A flat, greasy surface with a tryptophan in it invites a binder to cover it with hydrophobic side chains. This site complicates that: positive charges sit beside the grease, and a nearby loop exposes backbone that can take part in hydrogen bonds. A small helical binder has to satisfy all three kinds of surface at once.

The target is the Plasmid stabilization system protein from Planctomycetota, possibly one domain of it. The binder is a 76-residue minibinder. Both the structures and the binding outcomes described here come from a structure prediction model, not from experiments.

Target sequence: MLVELRPEASDDLVSAAEYFNDKSLGWGDHFLESIESDLLDLEREAGIHALHHGMPCKFASVFPFAIYYRIETSVAMVYAILSCRMDPGVHMTILKDRG

Starting binder sequence: NPMTEAEKRRQLIAEVVEQLMEAFAANGKSDDELLDWLEKGLAKDPELQKDSIEVLKELREQRAASGDGHPAAARQ

Predicted complex (target, then binder):
């Protein structure tokens, strides 16, 4: 199944990569590579994940992130890629605002 | 004295490695599996790889010495 990112989800990745680069040089690129691999896996896995805050959610394999998506026609549309270290209420608020 | 630049860098790397340990534990993966990822996934960045592996080993030793289990769980 094709996987596409909403602009807000792409912004989530940029912000997270900047956060990890601020920790130590290179971690932002490693974060992005790892999440890109998780998104490739989502092409095969879309539809199998449990709901979190009313939306299907894949947890990233290496970094503590939640990938929220919805199947729209035959596309897995990614709405958010959020740190699991945020409070669950923050995830709910963000998802409510995005869709 | 305030922390040196090397101590600051090490602390910031530890903050990342702790997050990865937390994520692996929440996914049912071991610290040995995280070590394997650090060795393979950071191979093109040998300075960060070396420092991150050293940090992981130190954190494991600290947790073993304190007697704590795997404390971290994924948040919803």
């Amino acid at each position: 199944m094709l996987v596409e990112l909403r602009p807000e989800a792409s912004d989530d990745l940029v912000s997270a990569a900047e956060y990890f680069n601020d920790k130590s040089l290179g971690w932002g690129d490693h974060f992005l590579e790892s999440i890109e691999s998780d998104l490739l896996d989502l092409e095969r896995e879309a539809g199998i994940h449990a709901l979190h805050h009313g939306m299907p959610c894949k947890f990233a394999s290496v970094f503590p992130f939640a990938i929220y998506y919805r199947i729209e026609t035959s596309v897995a549309m990614v709405y958010a890629i959020l740190s699991c270290r945020m409070d669950p209420g923050v995830h709910m608020t963000i998802l409510k605002d995005r869709g | 004295n305030p922390m040196t630049e090397a101590e600051k860098r090490r602390q910031l790397i530890a903050e990342v490695v702790e997050q990865l340990m937390e994520a692996f534990a929440a996914n049912g993966k071991s610290d040995d599996e995280l070590l394997d990822w650090l060795e393979k996934g950071l191979a093109k960045d040998p300075e960060l790889q070396k420092d991150s592996i050293e940090v992981l080993k130190e954190l494991r030793e600290q947790r073993a010495a304190s007697g704590d289990g795997h404390p971290a769980a994924a948040r919803q």

On the target, W27 is the broad aromatic surface, with F20, V62 and F63 adding to the greasy area. K23 and R85 bring positive charge, and A60 and S61 lie in the loop with accessible backbone. The binder meets this site mostly with helix 1, helped by helices 2 and 3. Each design below changes the reference, meaning the best binder so far, and replaces it only if it is predicted to be better.

### Design 1: F24M/N27D

What happens when two neighbors near the end of binder helix 1 change together, F24 to methionine and N27 to aspartate?

Result: the design comes out far behind in the prediction, so the starting binder stays the reference. There, F24 packs against target V62 and N27's side chain hydrogen-bonds to the backbone of A60. The model finds no dependable placement for either replacement. Aspartate's negative charge may suit this loop less than a neutral amide, but the pair cannot be separated.

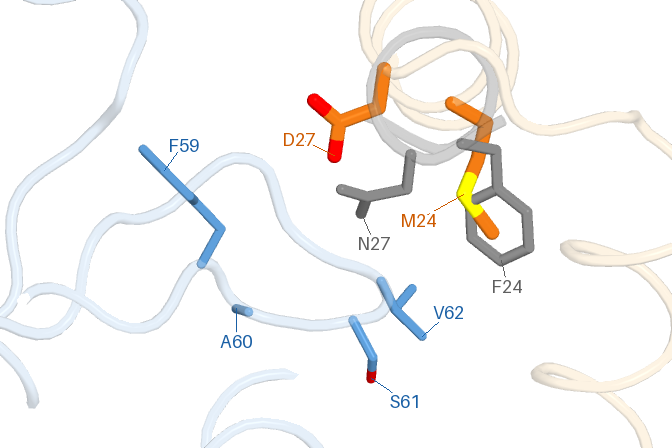
Close-up of F24M/N27D near target residues F59, A60, S61 and V62, with the old side chains in gray, the new ones in orange and the target in blue. In every panel, a dashed line is a polar contact in that particular model; the text follows the consensus of the predictions, so the two can differ.

### Design 2: N27Q

Can the same position use a longer side chain with the same amide group?

Result: yes, N27Q outperforms the reference in silico and becomes the new one. N27 reaches only the backbone of A60, while Q27 is modelled hydrogen-bonding to the backbone of both A60 and S61 and packing on S61. The extra length probably lets the amide reach more of the loop.

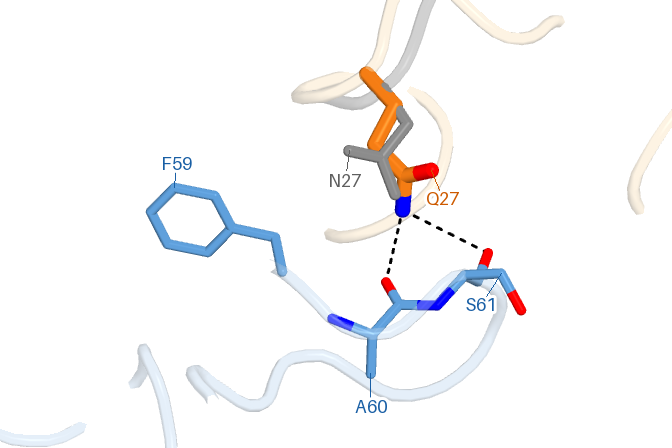
Close-up of N27Q beside target residues F59, A60 and S61.

### Design 3: Q27I

Does position 27 need that polar group, or would a greasy isoleucine do?

Result: predicted affinity decreases sharply, and Q27 stays in the reference. I27 still packs on S61, but both hydrogen bonds to the loop backbone are gone. The likely reason is polarity: a hydrocarbon side chain cannot form them.

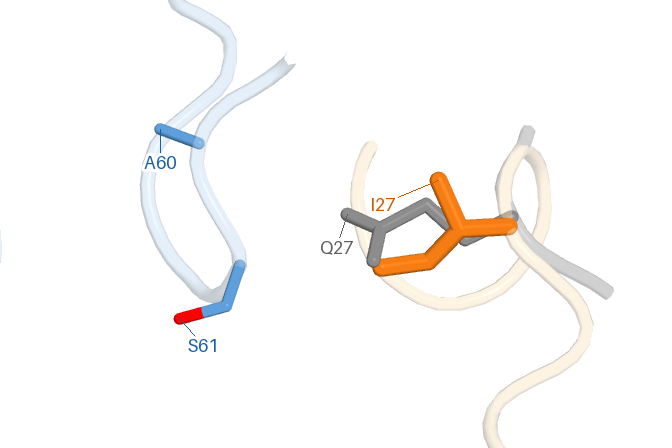
Close-up of Q27I beside target residues A60 and S61.

### Design 4: L12N/Q19M

Here two helix 1 positions swap character: L12 becomes polar asparagine, and Q19 becomes greasy methionine. Does the exchange pay?

Result: this design is superior by the score and becomes the reference. L12 packs on target K23; N12 keeps that packing and adds a side-chain hydrogen bond to K23's backbone. Q19 gives up a hydrogen bond to Y19, but M19 packs on Y19 and F20 while still covering P64 and R85. Methionine's flexible, greasy chain plausibly suits that mixed surface, though the two gains are not separated. Q27 keeps its bond to S61's backbone but loses the one to A60.

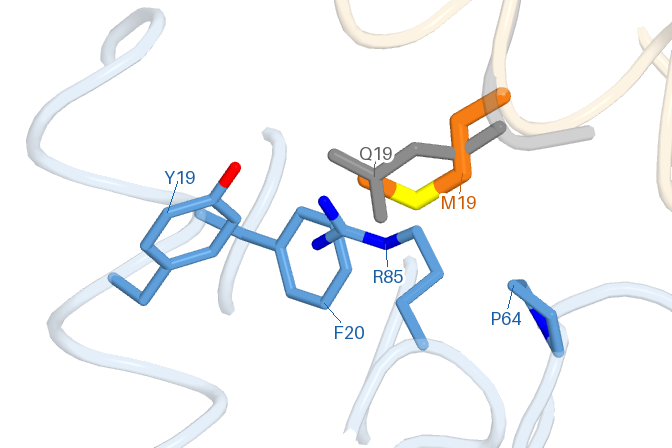
Close-up of Q19M with target residues Y19, F20, P64 and R85.

### Design 5: K44N

K44 lies in a binder loop. Does its positive charge matter?

Result: the prediction is about level, so the reference keeps K44. The lysine forms a salt bridge with target E33, and N44 makes no lasting contact in its place. Losing an ion pair at so little predicted cost suggests it contributes little, perhaps because exposed charges are already well served by water.

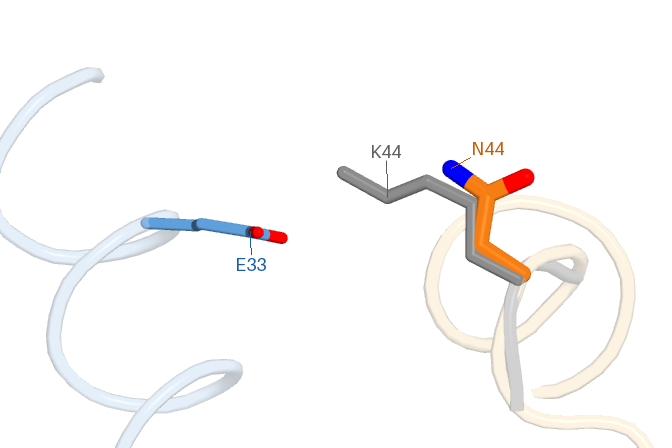
Close-up of K44N near target residue E33.

### Design 6: R9A/L20E/W37N

What if the binder trades grease for polarity at L20 in helix 1 and W37 in helix 2, while R9 is trimmed to alanine?

Result: the design is far inferior by the score, and the reference stands. L20 and W37 both cover W27, V62 and F63. E20 instead pairs with R85 and packs on F20 and P64, while N37 touches only V62. The whole pose shifts, and new contacts from V17 and L38 to W27 do not rescue it. A new salt bridge probably cannot repay the lost hydrophobic cover, although three substitutions share the result.

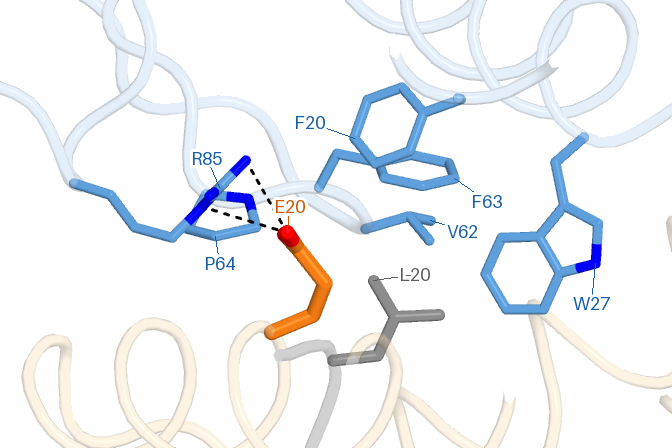
Close-up of L20E with target residues F20, W27, V62, F63, P64 and R85.

### Design 7: L48N

L48 is in helix 3, facing the target's tryptophan. Can asparagine stand in for it?

Result: L48N underperforms by a wide margin in silico, leaving the reference unchanged. L48 packs on W27, whereas N48 finds no stable partner. L20, W37 and L42 also lose their contacts with W27, while V17 gains one. The simplest inference is that a small polar side chain gives the tryptophan less greasy cover here.

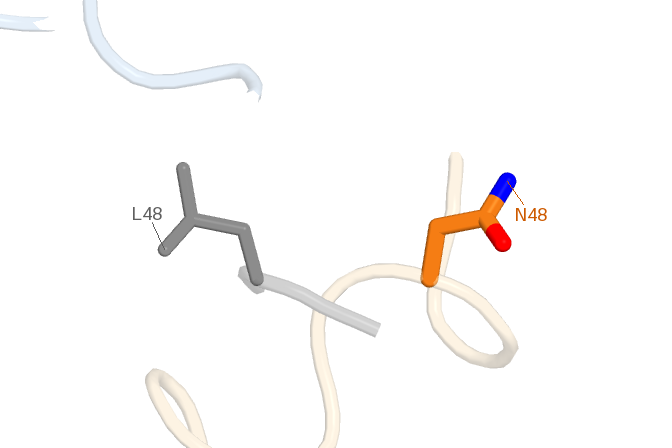
Close-up of L48N, with the old binder laid onto the new pose and no target residue close enough to be drawn.

### Design 8: N12L/E15S/V16M

Three positions along helix 1 change: N12 returns to leucine, E15 loses its charge as serine, and V16 becomes the longer methionine. Does the patch tolerate it?

Result: the design falls far behind in the prediction, and the reference holds. All three original residues engage K23: N12 through its backbone, E15 through a salt bridge, and V16 by packing, which also covers F20 and W27. None of the replacements is placed dependably. Removing the negative charge opposite a lysine is a plausible cost, but no single change can be blamed.

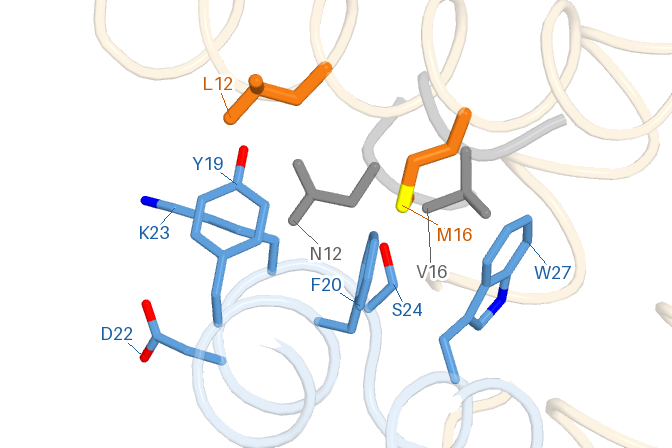
Close-up of V16M and N12L around target residues Y19, F20, D22, K23, S24 and W27.

### Design 9: A23T/L48W

Would a much larger aromatic at position 48 help, alongside a slightly bulkier threonine at A23 in helix 1?

Result: predicted affinity drops steeply, so both original residues remain. On contacts alone this is surprising. W48 covers G26, W27 and H30, where L48 touches only W27, and T23 adds V62 to A23's contact with P64. However, L42 loses W27, and Q27's hydrogen bond moves from S61's backbone to A60's. These contacts do not fully explain so large a drop.

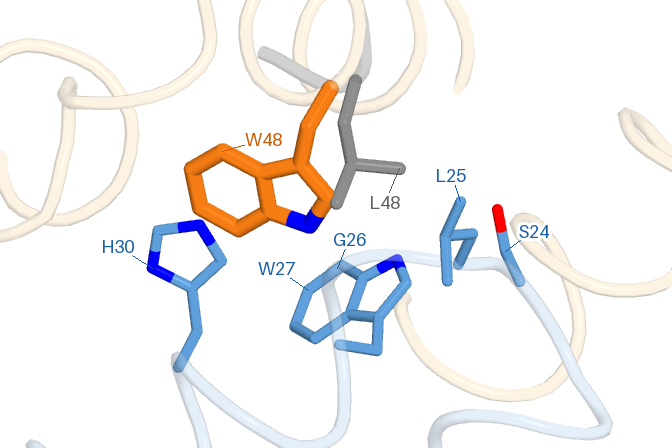
Close-up of L48W with target residues S24, L25, G26, W27 and H30.

### Design 10: R9K/L48N

Does N48 fare differently when R9, near the start of helix 1, becomes lysine?

Result: no, the pair is far inferior by the score, and the reference is kept. K9 merely grazes S24, much as R9 does, and N48 again has no stable contact. L20 loses W27 and V62, and Q27 loses its bond to S61's backbone. As before, weaker greasy cover of W27 is the likeliest problem.

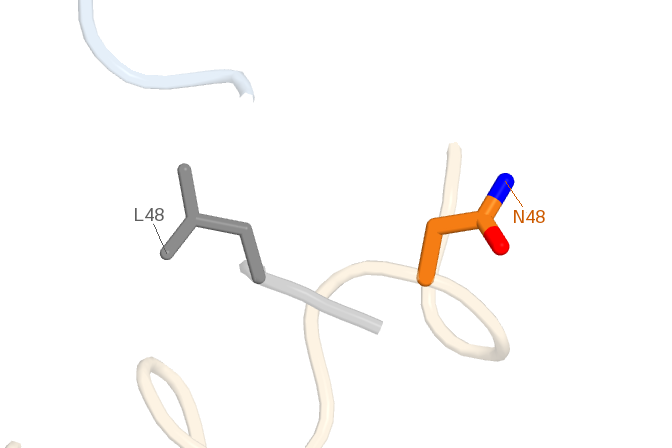
Close-up of L48N in the R9K/L48N design, with the old binder laid onto the new pose and no target residue close enough to be drawn.

### Design 11: K44R/L48N/S52T

N48 appears once more, now with arginine at loop position 44 and threonine at S52, further along helix 3. Does the new company matter?

Result: it does, and this design comes out ahead in the prediction to become the reference. N48 now hydrogen-bonds to S24 and to the backbone of L25 while packing on W27. T52 packs on W27 too, where S52 made only slight contact; its added methyl may help. R9 gains a hydrogen bond to S24, while R44 lacks K44's salt bridge with E33. The benefit belongs to the combination, since N48 failed in both earlier settings.

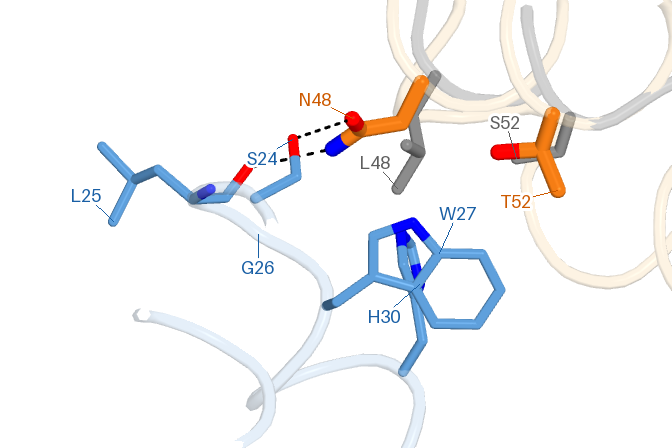
Close-up of L48N and S52T with target residues S24, L25, G26, W27 and H30.

### Design 12: L42F

L42 sits in helix 2, against the target's aromatic surface. Would an aromatic partner be better?

Result: L42F falls far short in silico, and L42 stays. F42 touches the same residues, W27 and H30, so the loss appears elsewhere: R9 drops its bond to S24, E15 its salt bridge with K23, and M19 its packing on Y19. Phenylalanine's bulk may push the helices out of register.

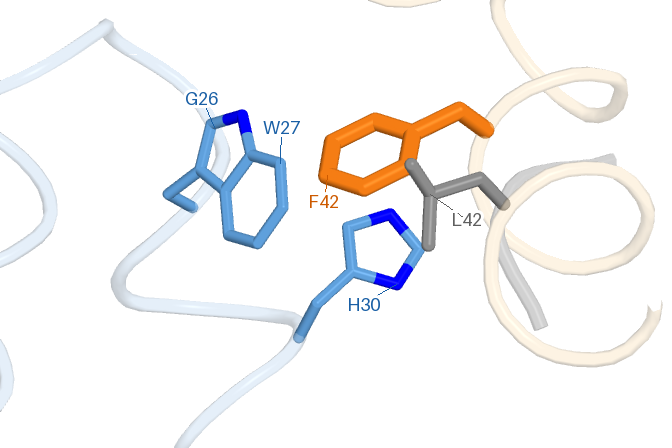
Close-up of L42F with target residues G26, W27 and H30.

### Design 13: L20G

What is L20's side chain worth if glycine removes it entirely?

Result: a great deal, as predicted affinity decreases heavily and the reference remains. L20 packs on W27, V62 and F63; with G20 the model no longer settles on a dependable pose. Glycine offers no greasy surface, and it also tends to loosen helices.

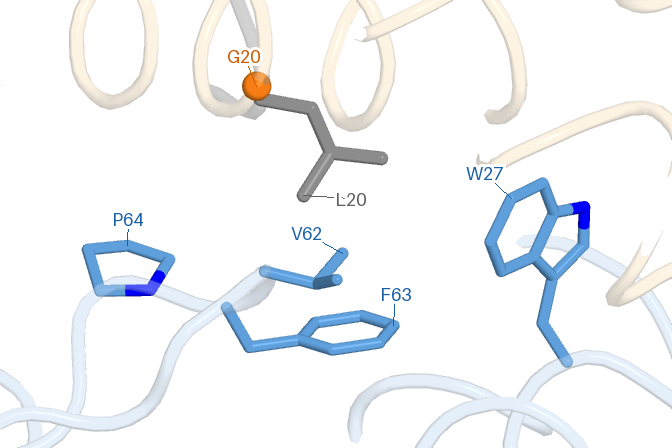
Close-up of L20G, laid onto the earlier design's pose, with target residues W27, V62, F63 and P64.

### Design 14: F24Y/K29H/L42M

Can three contact positions accept relatives: tyrosine at F24, histidine at loop residue K29, and methionine at L42?

Result: together they come out far behind in the prediction, so none is adopted. Y24 still packs on V62, but H29 loses K29's hydrogen bond to S61's backbone, and M42 keeps H30 while losing W27. Q27's bond to S61 disappears as well. Weaker engagement of the loop and the tryptophan fits the drop, without showing which substitution matters most.

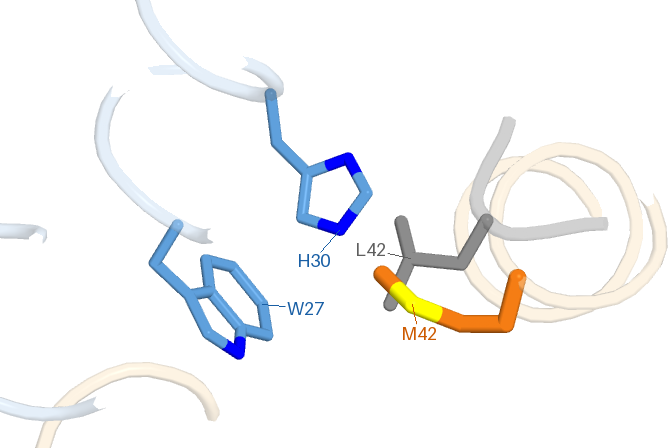
Close-up of L42M with target residues W27 and H30.

### Design 15: A23I/W37F

Is a smaller aromatic enough at W37 in helix 2, with bulkier isoleucine at A23?

Result: the design is inferior by a large margin, and the reference is untouched. W37 spans W27, V62 and F63, while A23 sits against P64. Neither replacement is placed dependably. Phenylalanine has less surface to offer and isoleucine needs more room, so either could be at fault.

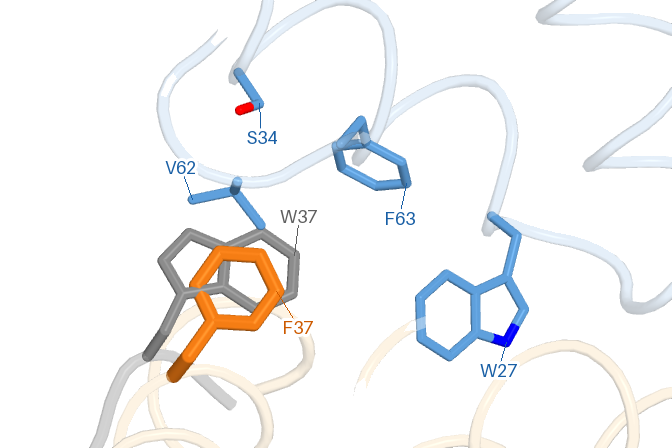
Close-up of W37F with target residues W27, S34, V62 and F63.

### Design 16: F24H

Tested alone, can histidine replace the phenylalanine at position 24?

Result: no, F24H greatly underperforms in silico, and F24 is retained. Its packing on V62 fades to a marginal touch on V62 and S61. R9's bond to S24 and L42's packing on W27 also vanish. Histidine is aromatic but more polar, which probably makes it a poorer match for a valine.

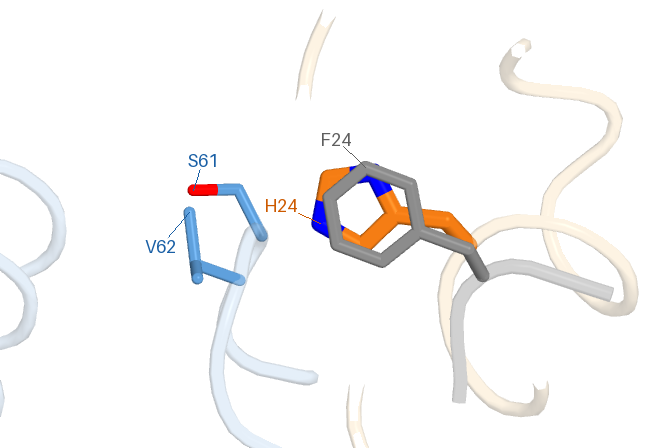
Close-up of F24H with target residues S61 and V62.

### Design 17: Q27T

Threonine is polar but shorter than glutamine. Is polarity alone enough at position 27?

Result: it seems not, because predicted affinity falls far below that of the reference, which keeps Q27. Q27 hydrogen-bonds to S61's backbone, and T27 has no dependable placement. Its shorter side chain probably cannot reach the loop as well.

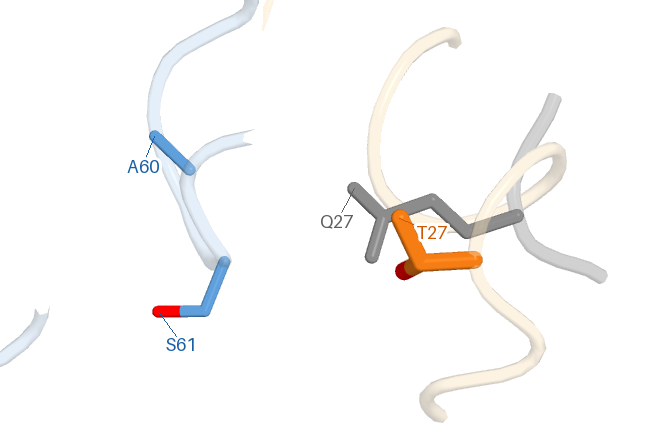
Close-up of Q27T with target residues A60 and S61.

### Design 18: R9L/N12A

Finally, two polar residues at the start of helix 1 become greasy: R9 to leucine and N12 to alanine. Is their polarity needed?

Result: the design is far inferior by the score, so the reference survives. L9 packs on S24 but loses R9's hydrogen bond to it; A12 still packs on K23 but loses N12's bond to its backbone. Lost polar contacts are the likely cause, shared between two substitutions.

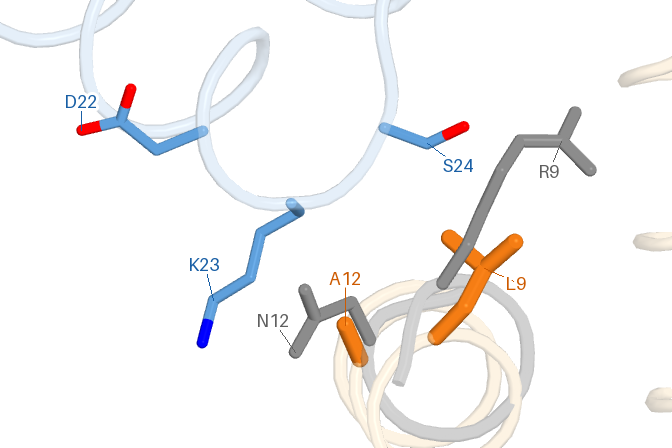
Close-up of N12A and R9L with target residues D22, K23 and S24.

### The best design

The overall best is the reference set by K44R/L48N/S52T, which also carries N27Q and L12N/Q19M. It is predicted to be far better than the starting binder.

Final binder sequence: NPMTEAEKRRQNIAEVVEMLMEAFAAQGKSDDELLDWLEKGLARDPENQKDTIEVLKELREQRAASGDGHPAAARQ

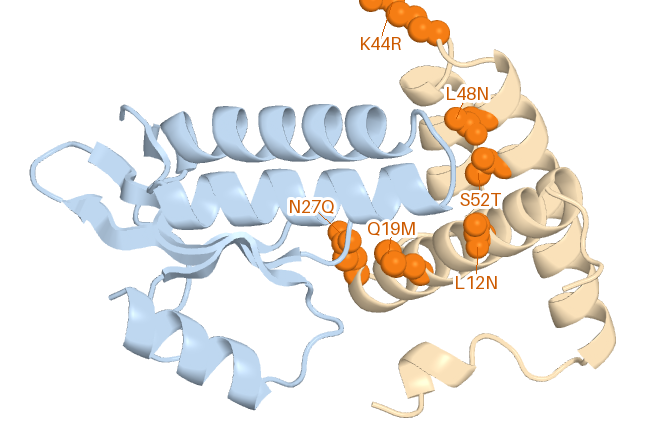
The whole final complex, with the target in pale blue, the binder in pale orange and the side chains that differ from the start as orange spheres.

### What this target wants from a binder

The predictions favor a greasy core over W27, V62 and F63. Leucine at 20 and phenylalanine at 24 have the clearest support, since L20G and F24H each fail alone. Tryptophan at 37 looks equally important, but its replacements were only tried in company. Leucine at 42 is favored over phenylalanine, so more aromatic bulk is not automatically better.

Around that core, polar groups need the right reach. Position 27 favors glutamine: asparagine is predicted to be weaker, and isoleucine and threonine much weaker. Asparagine at 12 and methionine at 19 are favored as a pair, E15 suits K23's positive charge, and K29 and R9 add hydrogen bonds, though none of these has been isolated.

Position 48 depends on its surroundings. Asparagine is favored there only alongside R44 and T52, and tryptophan failed together with A23T. The salt bridge from position 44 to E33 looks dispensable. What the predictions advise against is polar or missing side chains over the greasy core, greasy or short ones facing the loop backbone, and judging a substitution by its own contacts alone.